The target is KapA, a serine/threonine kinase-associated protein from Myxococcaceae, and the sequence used here may be a single domain of it. The site spans a strand near the N-terminus, the helix that follows it and nearby loops. The binder is a 121-residue nanobody. All structures and binding outcomes here are computed, with no measurements behind them.

Target sequence: MDMLPQPSRTLKFDGFWRWLQEHTQCILRCGSVDAMLYDHDDFHWVVLEEDRQHIIQVLKGKVLVGELVMAGREVTEVNVAPDPDSGTQGHFLVELMGGPKEDPQVLYHFIMAHGIDPAPGHKDLKH

Starting nanobody: EVQLVESGGGLVQPGGSLRLSCAASGSISSIKAMAWYRQAPGKGRELVAGITSDGTTDYADSVKGRFTISRDNAKNTLYLQMNSLRPEDTAVYYCAFEIEDPRYDGTVLYWGQGTLVTVSS

The two are predicted to dock like this:
Amino acid sequence: MDMLPQPSRTLKFDGFWRWLQEHTQCILRCGSVDAMLYDHDDFHWVVLEEDRQHIIQVLKGKVLVGELVMAGREVTEVNVAPDPDSGTQGHFLVELMGGPKEDPQVLYHFIMAHGIDPAPGHKDLKH
Amino acid sequence: EVQLVESGGGLVQPGGSLRLSCAASGSISSIKAMAWYRQAPGKGRELVAGITSDGTTDYADSVKGRFTISRDNAKNTLYLQMNSLRPEDTAVYYCAFEIEDPRYDGTVLYWGQGTLVTVSS
């Protein structure tokens, strides 16, 4: 998976992770090279940290539907850009980078409805 | 929201000069560092020059003595004076500002959209 050609922002992993804990309702999709979790009308997301692992869970009611366990310590930087595939919806692509310095790899990704946007009037809790 | 806009790119002959500008707008709090990066076709993005808030500068070896980074703190504007340009300097040049952002309890590196510099006869 290639790196974003033009990120608008680069964050440290810990900053992104702290931000994400307050914006779980904006997750539309997340995944790794081998696995993906998708949002659905009946789903809600839980973001938690246990045993030094960074965990994303999606639940339907009280039932765990899926889980992504991330090795956050392997993430070297987080690149954020408008999602080119969203058209006018204004979604954001977040790529969590890692791997060798001379050959950076996308380890994990998120598609977010918004929430990186600082504007207060753009928060729509109905997502 | 912070936005960065680069300008000053263009076509120039080898040995020529260009001056790039990067103007920052929006609600800018504490700038920790500013830098110019470049990306040639098919290559990774590389640091060209940086300047920290205390005025300390750093340059890639390939541009030392030819490029000068400077800033205007009153206008939140970053400059890159490029002299003795060579074909290998051909790239899209991006500015980046490292700004404190309390939403992330740290700093965020904001990027501009880039300005193309072509050095060719």
């Amino acid at each position: 998976m290639d790196m974003l050609p033009q990120p608008s922002r680069t964050l440290k992993f810990d900053g992104f992770w702290r931000w994400l804990q307050e914006h779980t309702q904006c997750i539309l999709r997340c995944g790794s090279v081998d696995a993906m979790l998708y949002d659905h009308d009946d789903f809600h997301w839980v973001v938690l940290e246990e045993d030094r692992q960074h965990i994303i869970q999606v639940l339907k009611g009280k039932v765990l539907v899926g889980e992504l366990v991330m090795a956050g310590r392997e993430v070297t930087e987080v690149n954020v850009a408008p999602d080119p595939d969203s058209g006018t919806q204004g979604h954001f692509l977040v790529e969590l980078m890692g791997g060798p310095k001379e050959d950076p790899q996308v380890l994990y990704h998120f598609i977010m409805a918004h929430g990186i946007d600082p504007a207060p009037g753009h928060k729509d809790l109905k997502h | 929201e912070v936005q960065l806009v680069e300008s000053g790119g263009g076509l120039v002959q080898p040995g020529g000069s260009l001056r790039l500008s990067c103007a920052a707008s929006g609600s800018i709090s504490s700038i920790k560092a500013m830098a110019w990066y470049r990306q040639a076709p098919g290559k990774g993005r590389e640091l060209v020059a940086g300047i920290t808030s205390d005025g300390t500068t750093d340059y890639a070896d390939s541009v030392k003595g030819r490029f000068t980074i400077s800033r205007d703190n009153a206008k939140n504007t970053l400059y890159l004076q490029m002299n003795s340009l060579r074909p290998e300097d051909t790239a899209v040049y991006y500015c980046a500002f490292e700004i404190e952002d309390p939403r992330y309890d740290g700093t965020v590196l904001y990027w501009g959209q880039g300005t193309l510099v072509t050095v060719s006869s």

Numbering runs sequentially along each chain and follows no antibody scheme. In the starting model, the binder's CDR3 residue L109 and framework residue W111 form backbone hydrogen bonds with T10 and S8 of the target strand, while its R45, Y94 and G112 meet target Q6. Elsewhere in CDR3, R103 reaches the target loop at I116, Y104 and D105 face the helix, and V108 and Y110 lie along the strand. Each mutant is compared with the parent sequence, meaning the best design so far, and every mutation is in the binder.

Incorporating R103S, Y104A and Y110S is predicted to reduce affinity sharply. In the parent sequence, R103 hydrogen-bonds to the backbone of target I116, Y104 rests against target L11, G15 and W19, and Y110 lies on target R9. With all three side chains cut short, the mutant cannot be placed reliably on the target. Lost contact surface is a likely cause, though no single mutation can be blamed.

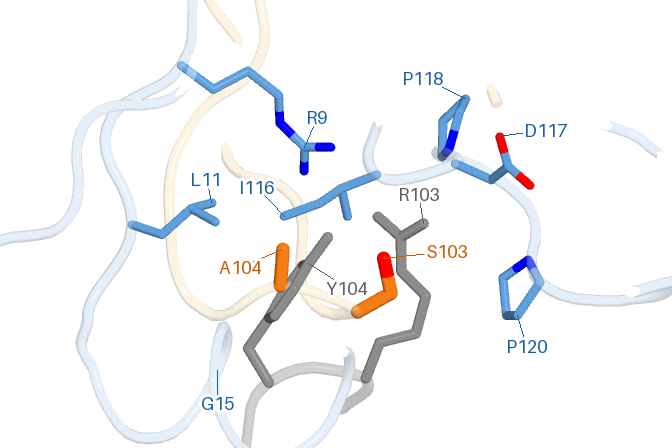
Y104A and R103S near target L11, G15 and I116, with old side chains in gray, new ones in orange and target residues in blue. Here and below, any dashes link polar atoms that lie close in one sampled model; some don't hold up in repeat predictions, and the text doesn't count them.

For Y104H, the prediction is a steep decline from the parent sequence, with no dependable binding geometry. Histidine keeps a flat ring but is smaller and more polar than tyrosine, so it probably makes a poor partner for the greasy surface of target L11, G15 and W19.

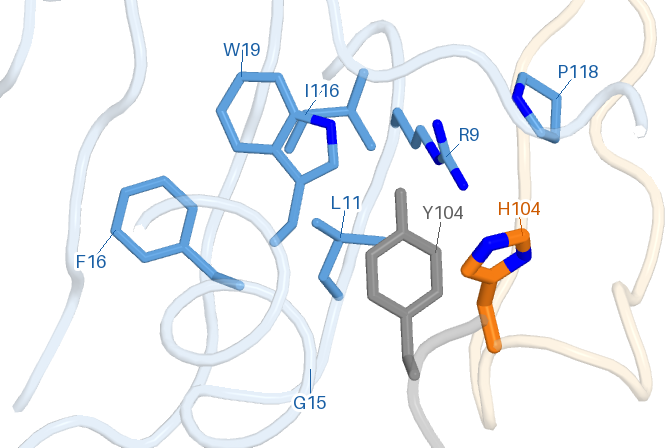
Y104H beside target L11, G15, F16 and W19.

The R103I, D105E, L109G mutant is expected to lose much of its affinity, and its placement is uncertain. Isoleucine has no side-chain hydrogen-bond donor. Glutamate keeps the charge that pairs D105 with target R18 but holds it farther out. Glycine gives up leucine's contact with target T10 and may loosen the paired backbone. Any of these could contribute.

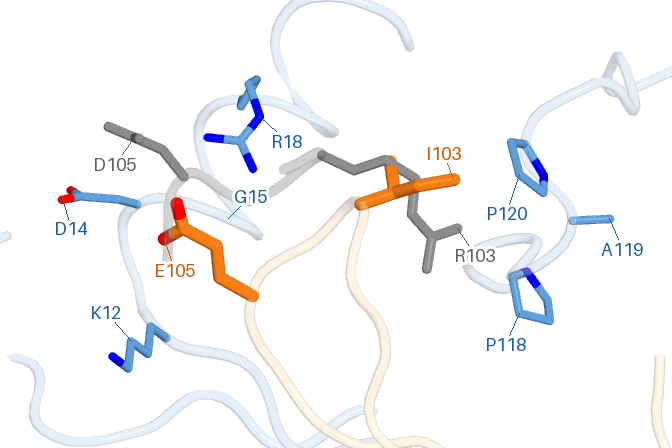
R103I and D105E near target G15, R18 and P118.

The predicted effect of R103V, D105T and Y110E on binding is strongly negative. The mutant lacks the acid that pairs with target R18, the arginine that reaches target I116 and the ring that covers target R9. Although glutamate might in principle pair with R9, no convincing complex emerges.

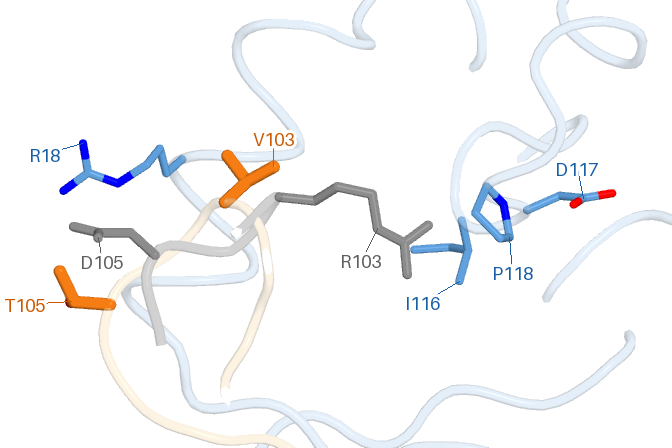
R103V and D105T, laid onto the parent's pose, near target R18, I116, D117 and P118.

Substituting D105Y, V108F and L109D greatly reduces predicted affinity and leaves the binding mode unresolved. The salt bridge to target R18 is no longer possible, a bulky ring replaces the valine that fits against target R9 and L11, and a charge replaces the leucine on target T10. Their separate effects are unknown.

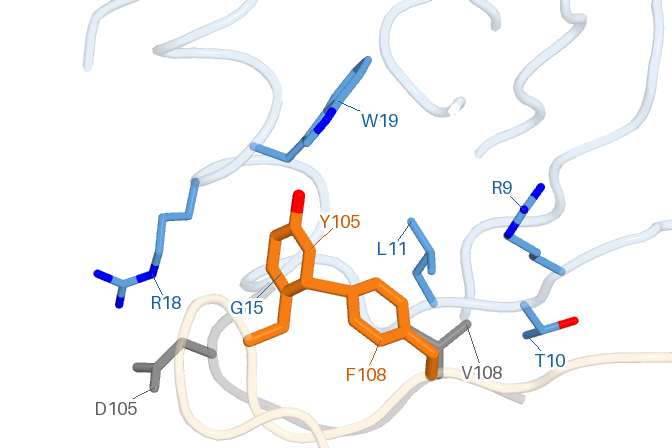
D105Y and V108F, laid onto the parent's pose, near target R9, L11 and R18.

Incorporating R103K, V108I and Y110G is predicted to weaken binding severely, again without a trustworthy pose. The first two mutations are conservative, whereas the third strips away the whole side chain lying on target R9. That makes Y110G a natural suspect, but this mutant does not isolate it.

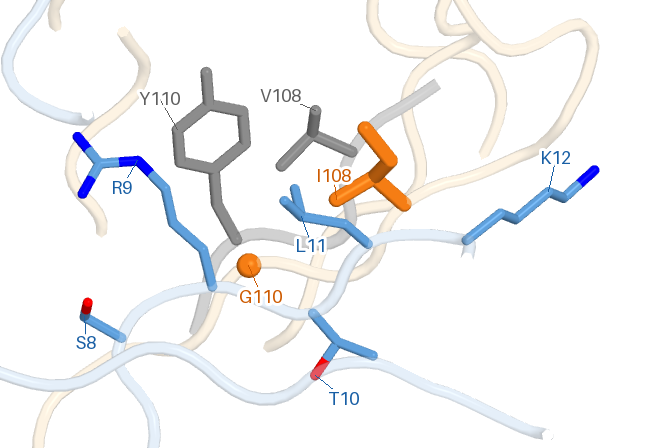
V108I and Y110G, laid onto the parent's pose, along target S8, R9, T10 and L11.

L109Y is computed to bind less well than the parent sequence. Leucine both touches target T10 and pairs with it through the backbone, while the tyrosine mutant has no well-defined pose. A large, rigid ring may be awkward beside the paired strands.

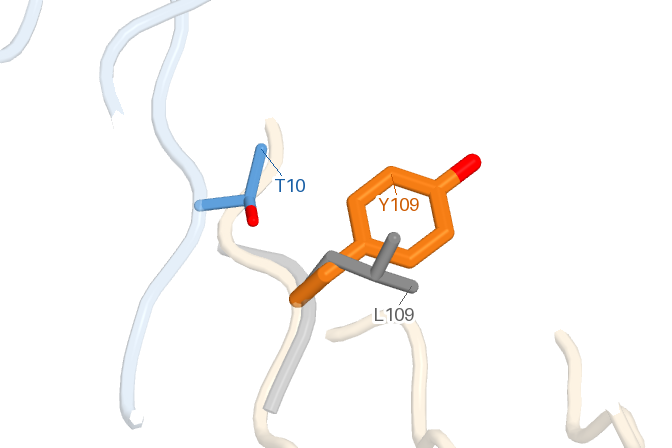
L109Y next to target T10.

The L109K mutant is expected to keep roughly the affinity of the parent sequence, which stays unchanged. Lysine preserves the backbone hydrogen bond with target T10 but loses the side-chain packing. This suggests that the main chain does most of the work here.

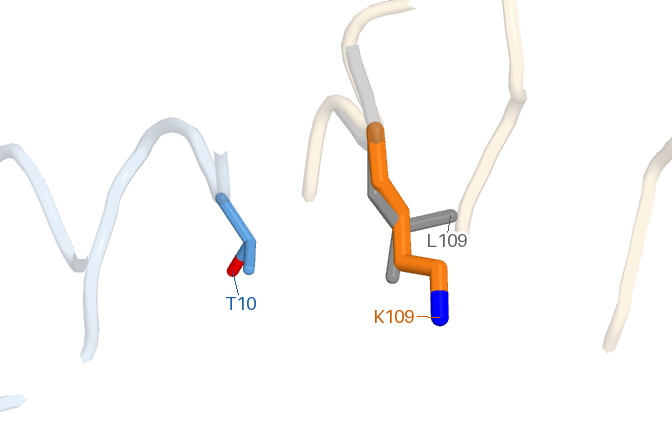
L109K next to target T10.

The predicted effect of Y104F on binding is positive. Phenylalanine keeps the contacts with target L11, G15 and W19 and also reaches target I116. Since only a hydroxyl is removed, this hydrophobic patch seems to prefer a wholly nonpolar ring. The mutant becomes the parent sequence.

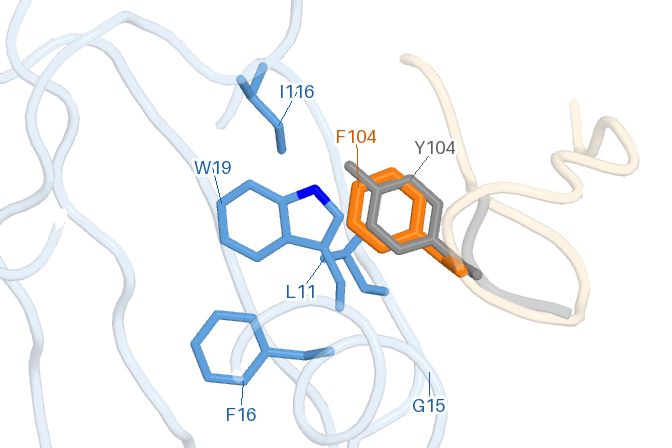
Y104F among target L11, G15, F16, W19 and I116.

The Y110K substitution drastically reduces predicted affinity, and the model no longer settles on a pose. A tyrosine ring offers a flat face for target R9 to lie against. Lysine lacks that face and brings a like charge near the arginine, both plausible costs.

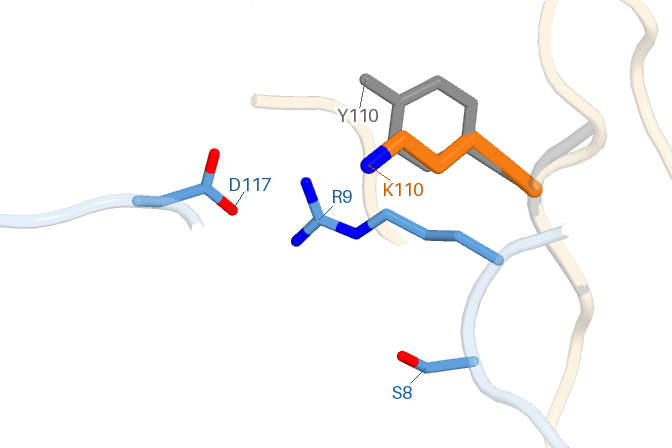
Y110K, laid onto the parent's pose, near target S8, R9 and D117.

Incorporating L109M is predicted to boost affinity. Methionine keeps the backbone bond to target T10 without leucine's packing. Elsewhere, the backbone of binder V2 gains a hydrogen bond to target R9, while binder R103 loses a salt bridge it had in the parent with target D117, and binder V108 leaves target L11. These mixed changes do not clearly explain the gain. M109 joins F104 in the parent sequence.

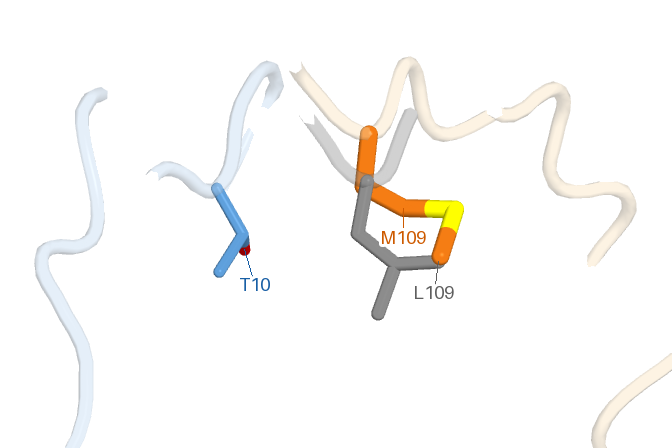
L109M next to target T10.

For R103W, the prediction is a large drop from the parent sequence. Arginine hydrogen-bonds to the backbone of target I116 and by now also leans on target P118. With tryptophan in its place, no reliable complex forms in the model, so the contacts cannot show why.

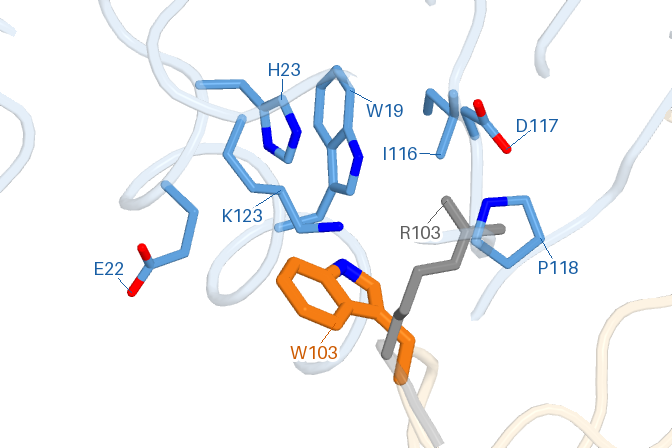
R103W near target W19, I116, D117 and P118.

The D101E, R103W, M109L mutant is expected to gain affinity for the target. This time W103 lies against target I116, D117 and P118, trading arginine's hydrogen bond for broad ring contact. The restored L109 touches target T10 again, and position 101 makes no lasting target contact as either acid. Binder E1 gains a salt bridge to target R9, binder V108 regains target L11, and binder F104 exchanges target I116 for F16.

Because R103W alone fares badly, its value evidently depends on one or both accompanying mutations, perhaps through the shape of CDR3. All three are carried into the parent sequence.

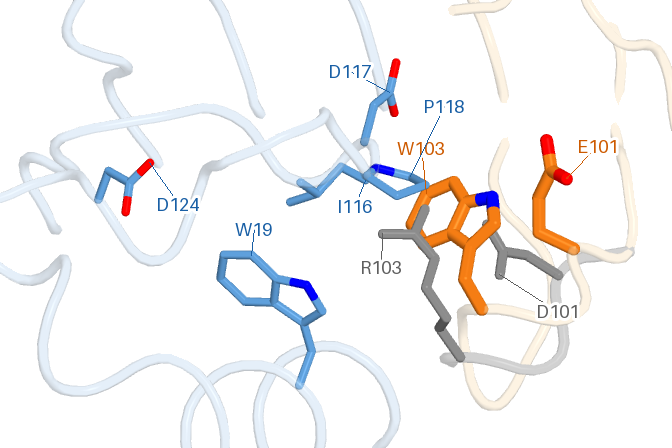
R103W and D101E, shown with target W19, I116, D117 and P118.

The predicted effect of Y110Q on binding is negative. Glutamine still touches target R9 and adds hydrogen bonds to it and to the backbone of target S8, but binder V2 loses its bond to R9. New hydrogen bonds need not pay off, since polar groups must shed water to form them. As with Y110K, the aromatic face appears to be missed.

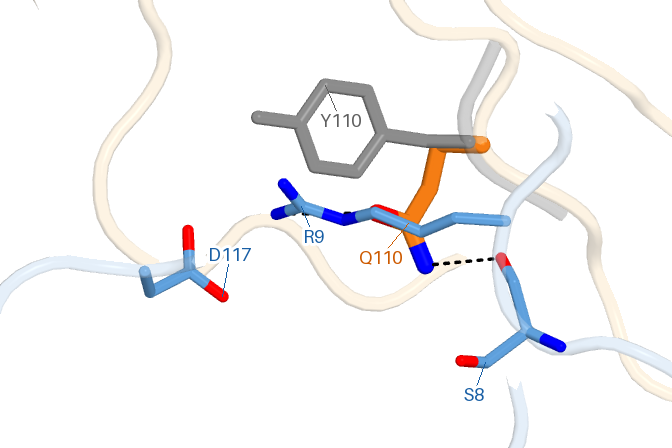
Y110Q near target S8, R9 and D117.

The F104Y substitution, a return to the starting residue, markedly reduces predicted affinity. The pose shifts, and the ring keeps target L11 and G15 but loses F16 and W19. Binder V2 also loses its bond to target R9, and binder W111 no longer packs against target S8. The hydroxyl seems to fit this patch poorly enough to disturb distant contacts.

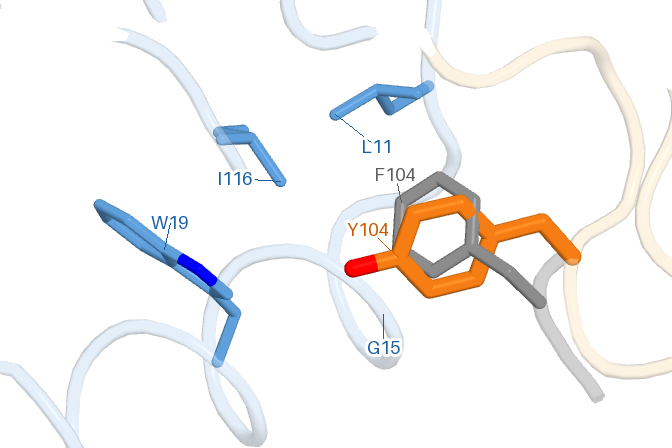
F104Y near target L11, G15, W19 and I116, with the old binder laid onto the new pose.

Incorporating L109K into the current parent sequence is predicted to leave affinity about the same. Lysine keeps both the backbone bond and the packing with target T10, though binder V108 slips off target I116. A flexible chain again seems acceptable here, and the parent retains leucine.

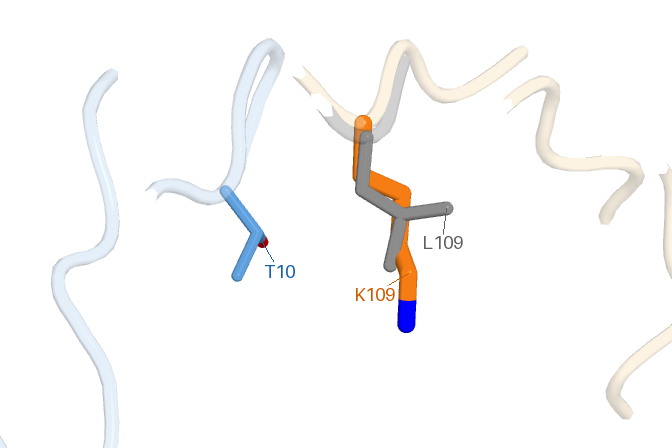
L109K beside target T10.

F104L is computed to fall far below the parent sequence. Leucine holds on to target G15 and W19 and adds a backbone hydrogen bond to target R18, but loses target L11 and F16. The binder also loses the bonds from D105 to target R18 and from V2 to target R9, and the contact of V108 with target I116. New contacts from binder W103 to target W19 and binder G112 to target Q6 do not compensate. Hydrophobicity alone appears insufficient without the reach of a ring.

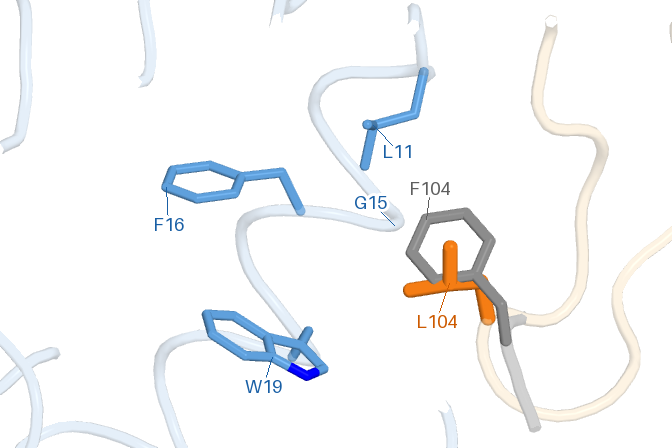
F104L among target L11, G15, F16 and W19.

The S53R, D105S, L109G mutant is expected to lose a great deal of affinity, and it has no credible pose. S53, in CDR2, has no persistent target contact in the parent. The other mutations remove the salt bridge to target R18 and the side chain on target T10, which are likelier causes, though neither is tested alone.

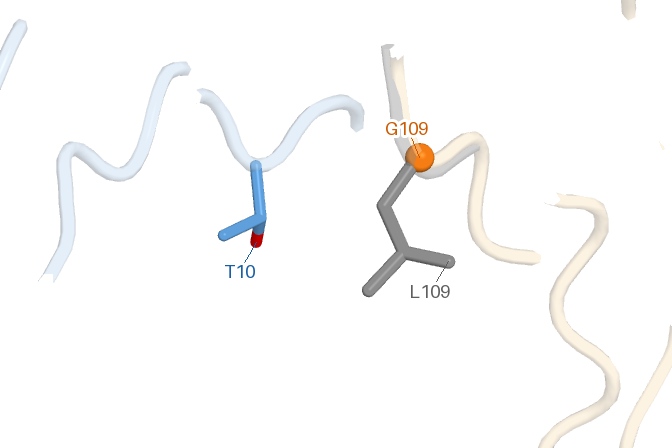
L109G, laid onto the parent's pose, next to target T10.

The best design overall carries D101E, R103W and Y104F, with position 109 back at leucine. It is predicted to bind far better than the starting nanobody, through a confidently modelled interface.

Final nanobody: EVQLVESGGGLVQPGGSLRLSCAASGSISSIKAMAWYRQAPGKGRELVAGITSDGTTDYADSVKGRFTISRDNAKNTLYLQMNSLRPEDTAVYYCAFEIEEPWFDGTVLYWGQGTLVTVSS

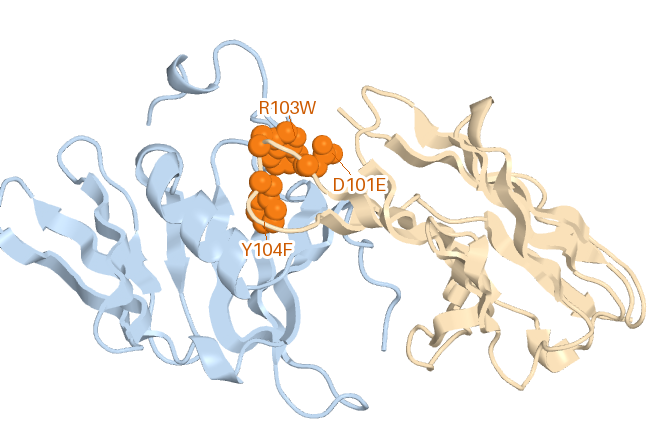
The final complex, with the target in pale blue, the binder in pale orange and the side chains that differ from the start as orange spheres.

The predictions favor a binder that pairs with the target strand and covers the neighboring hydrophobic patch. Binder L109 and W111 supply the backbone pairing with target T10 and S8, supported by framework contacts at target Q6. Position 109 accepts leucine, methionine or lysine, but fares worse with tyrosine. Position 104 is best served by phenylalanine against target L11, G15, F16 and W19, and the models disfavor tyrosine, histidine and leucine there. Position 110 prefers tyrosine on target R9 to either lysine or glutamine.

Aspartate at binder position 105, paired with target R18, and valine at 108, against target R9, L11 and I116, are worth keeping, although they are only ever changed alongside other residues. Tryptophan at binder position 103 can cover target I116 to P118, but is favored only in the company of E101 and L109. Above all, the predictions argue against giving up the aromatic rings at binder positions 104 and 110, and against assuming that a mutation behaves the same way in every parent sequence.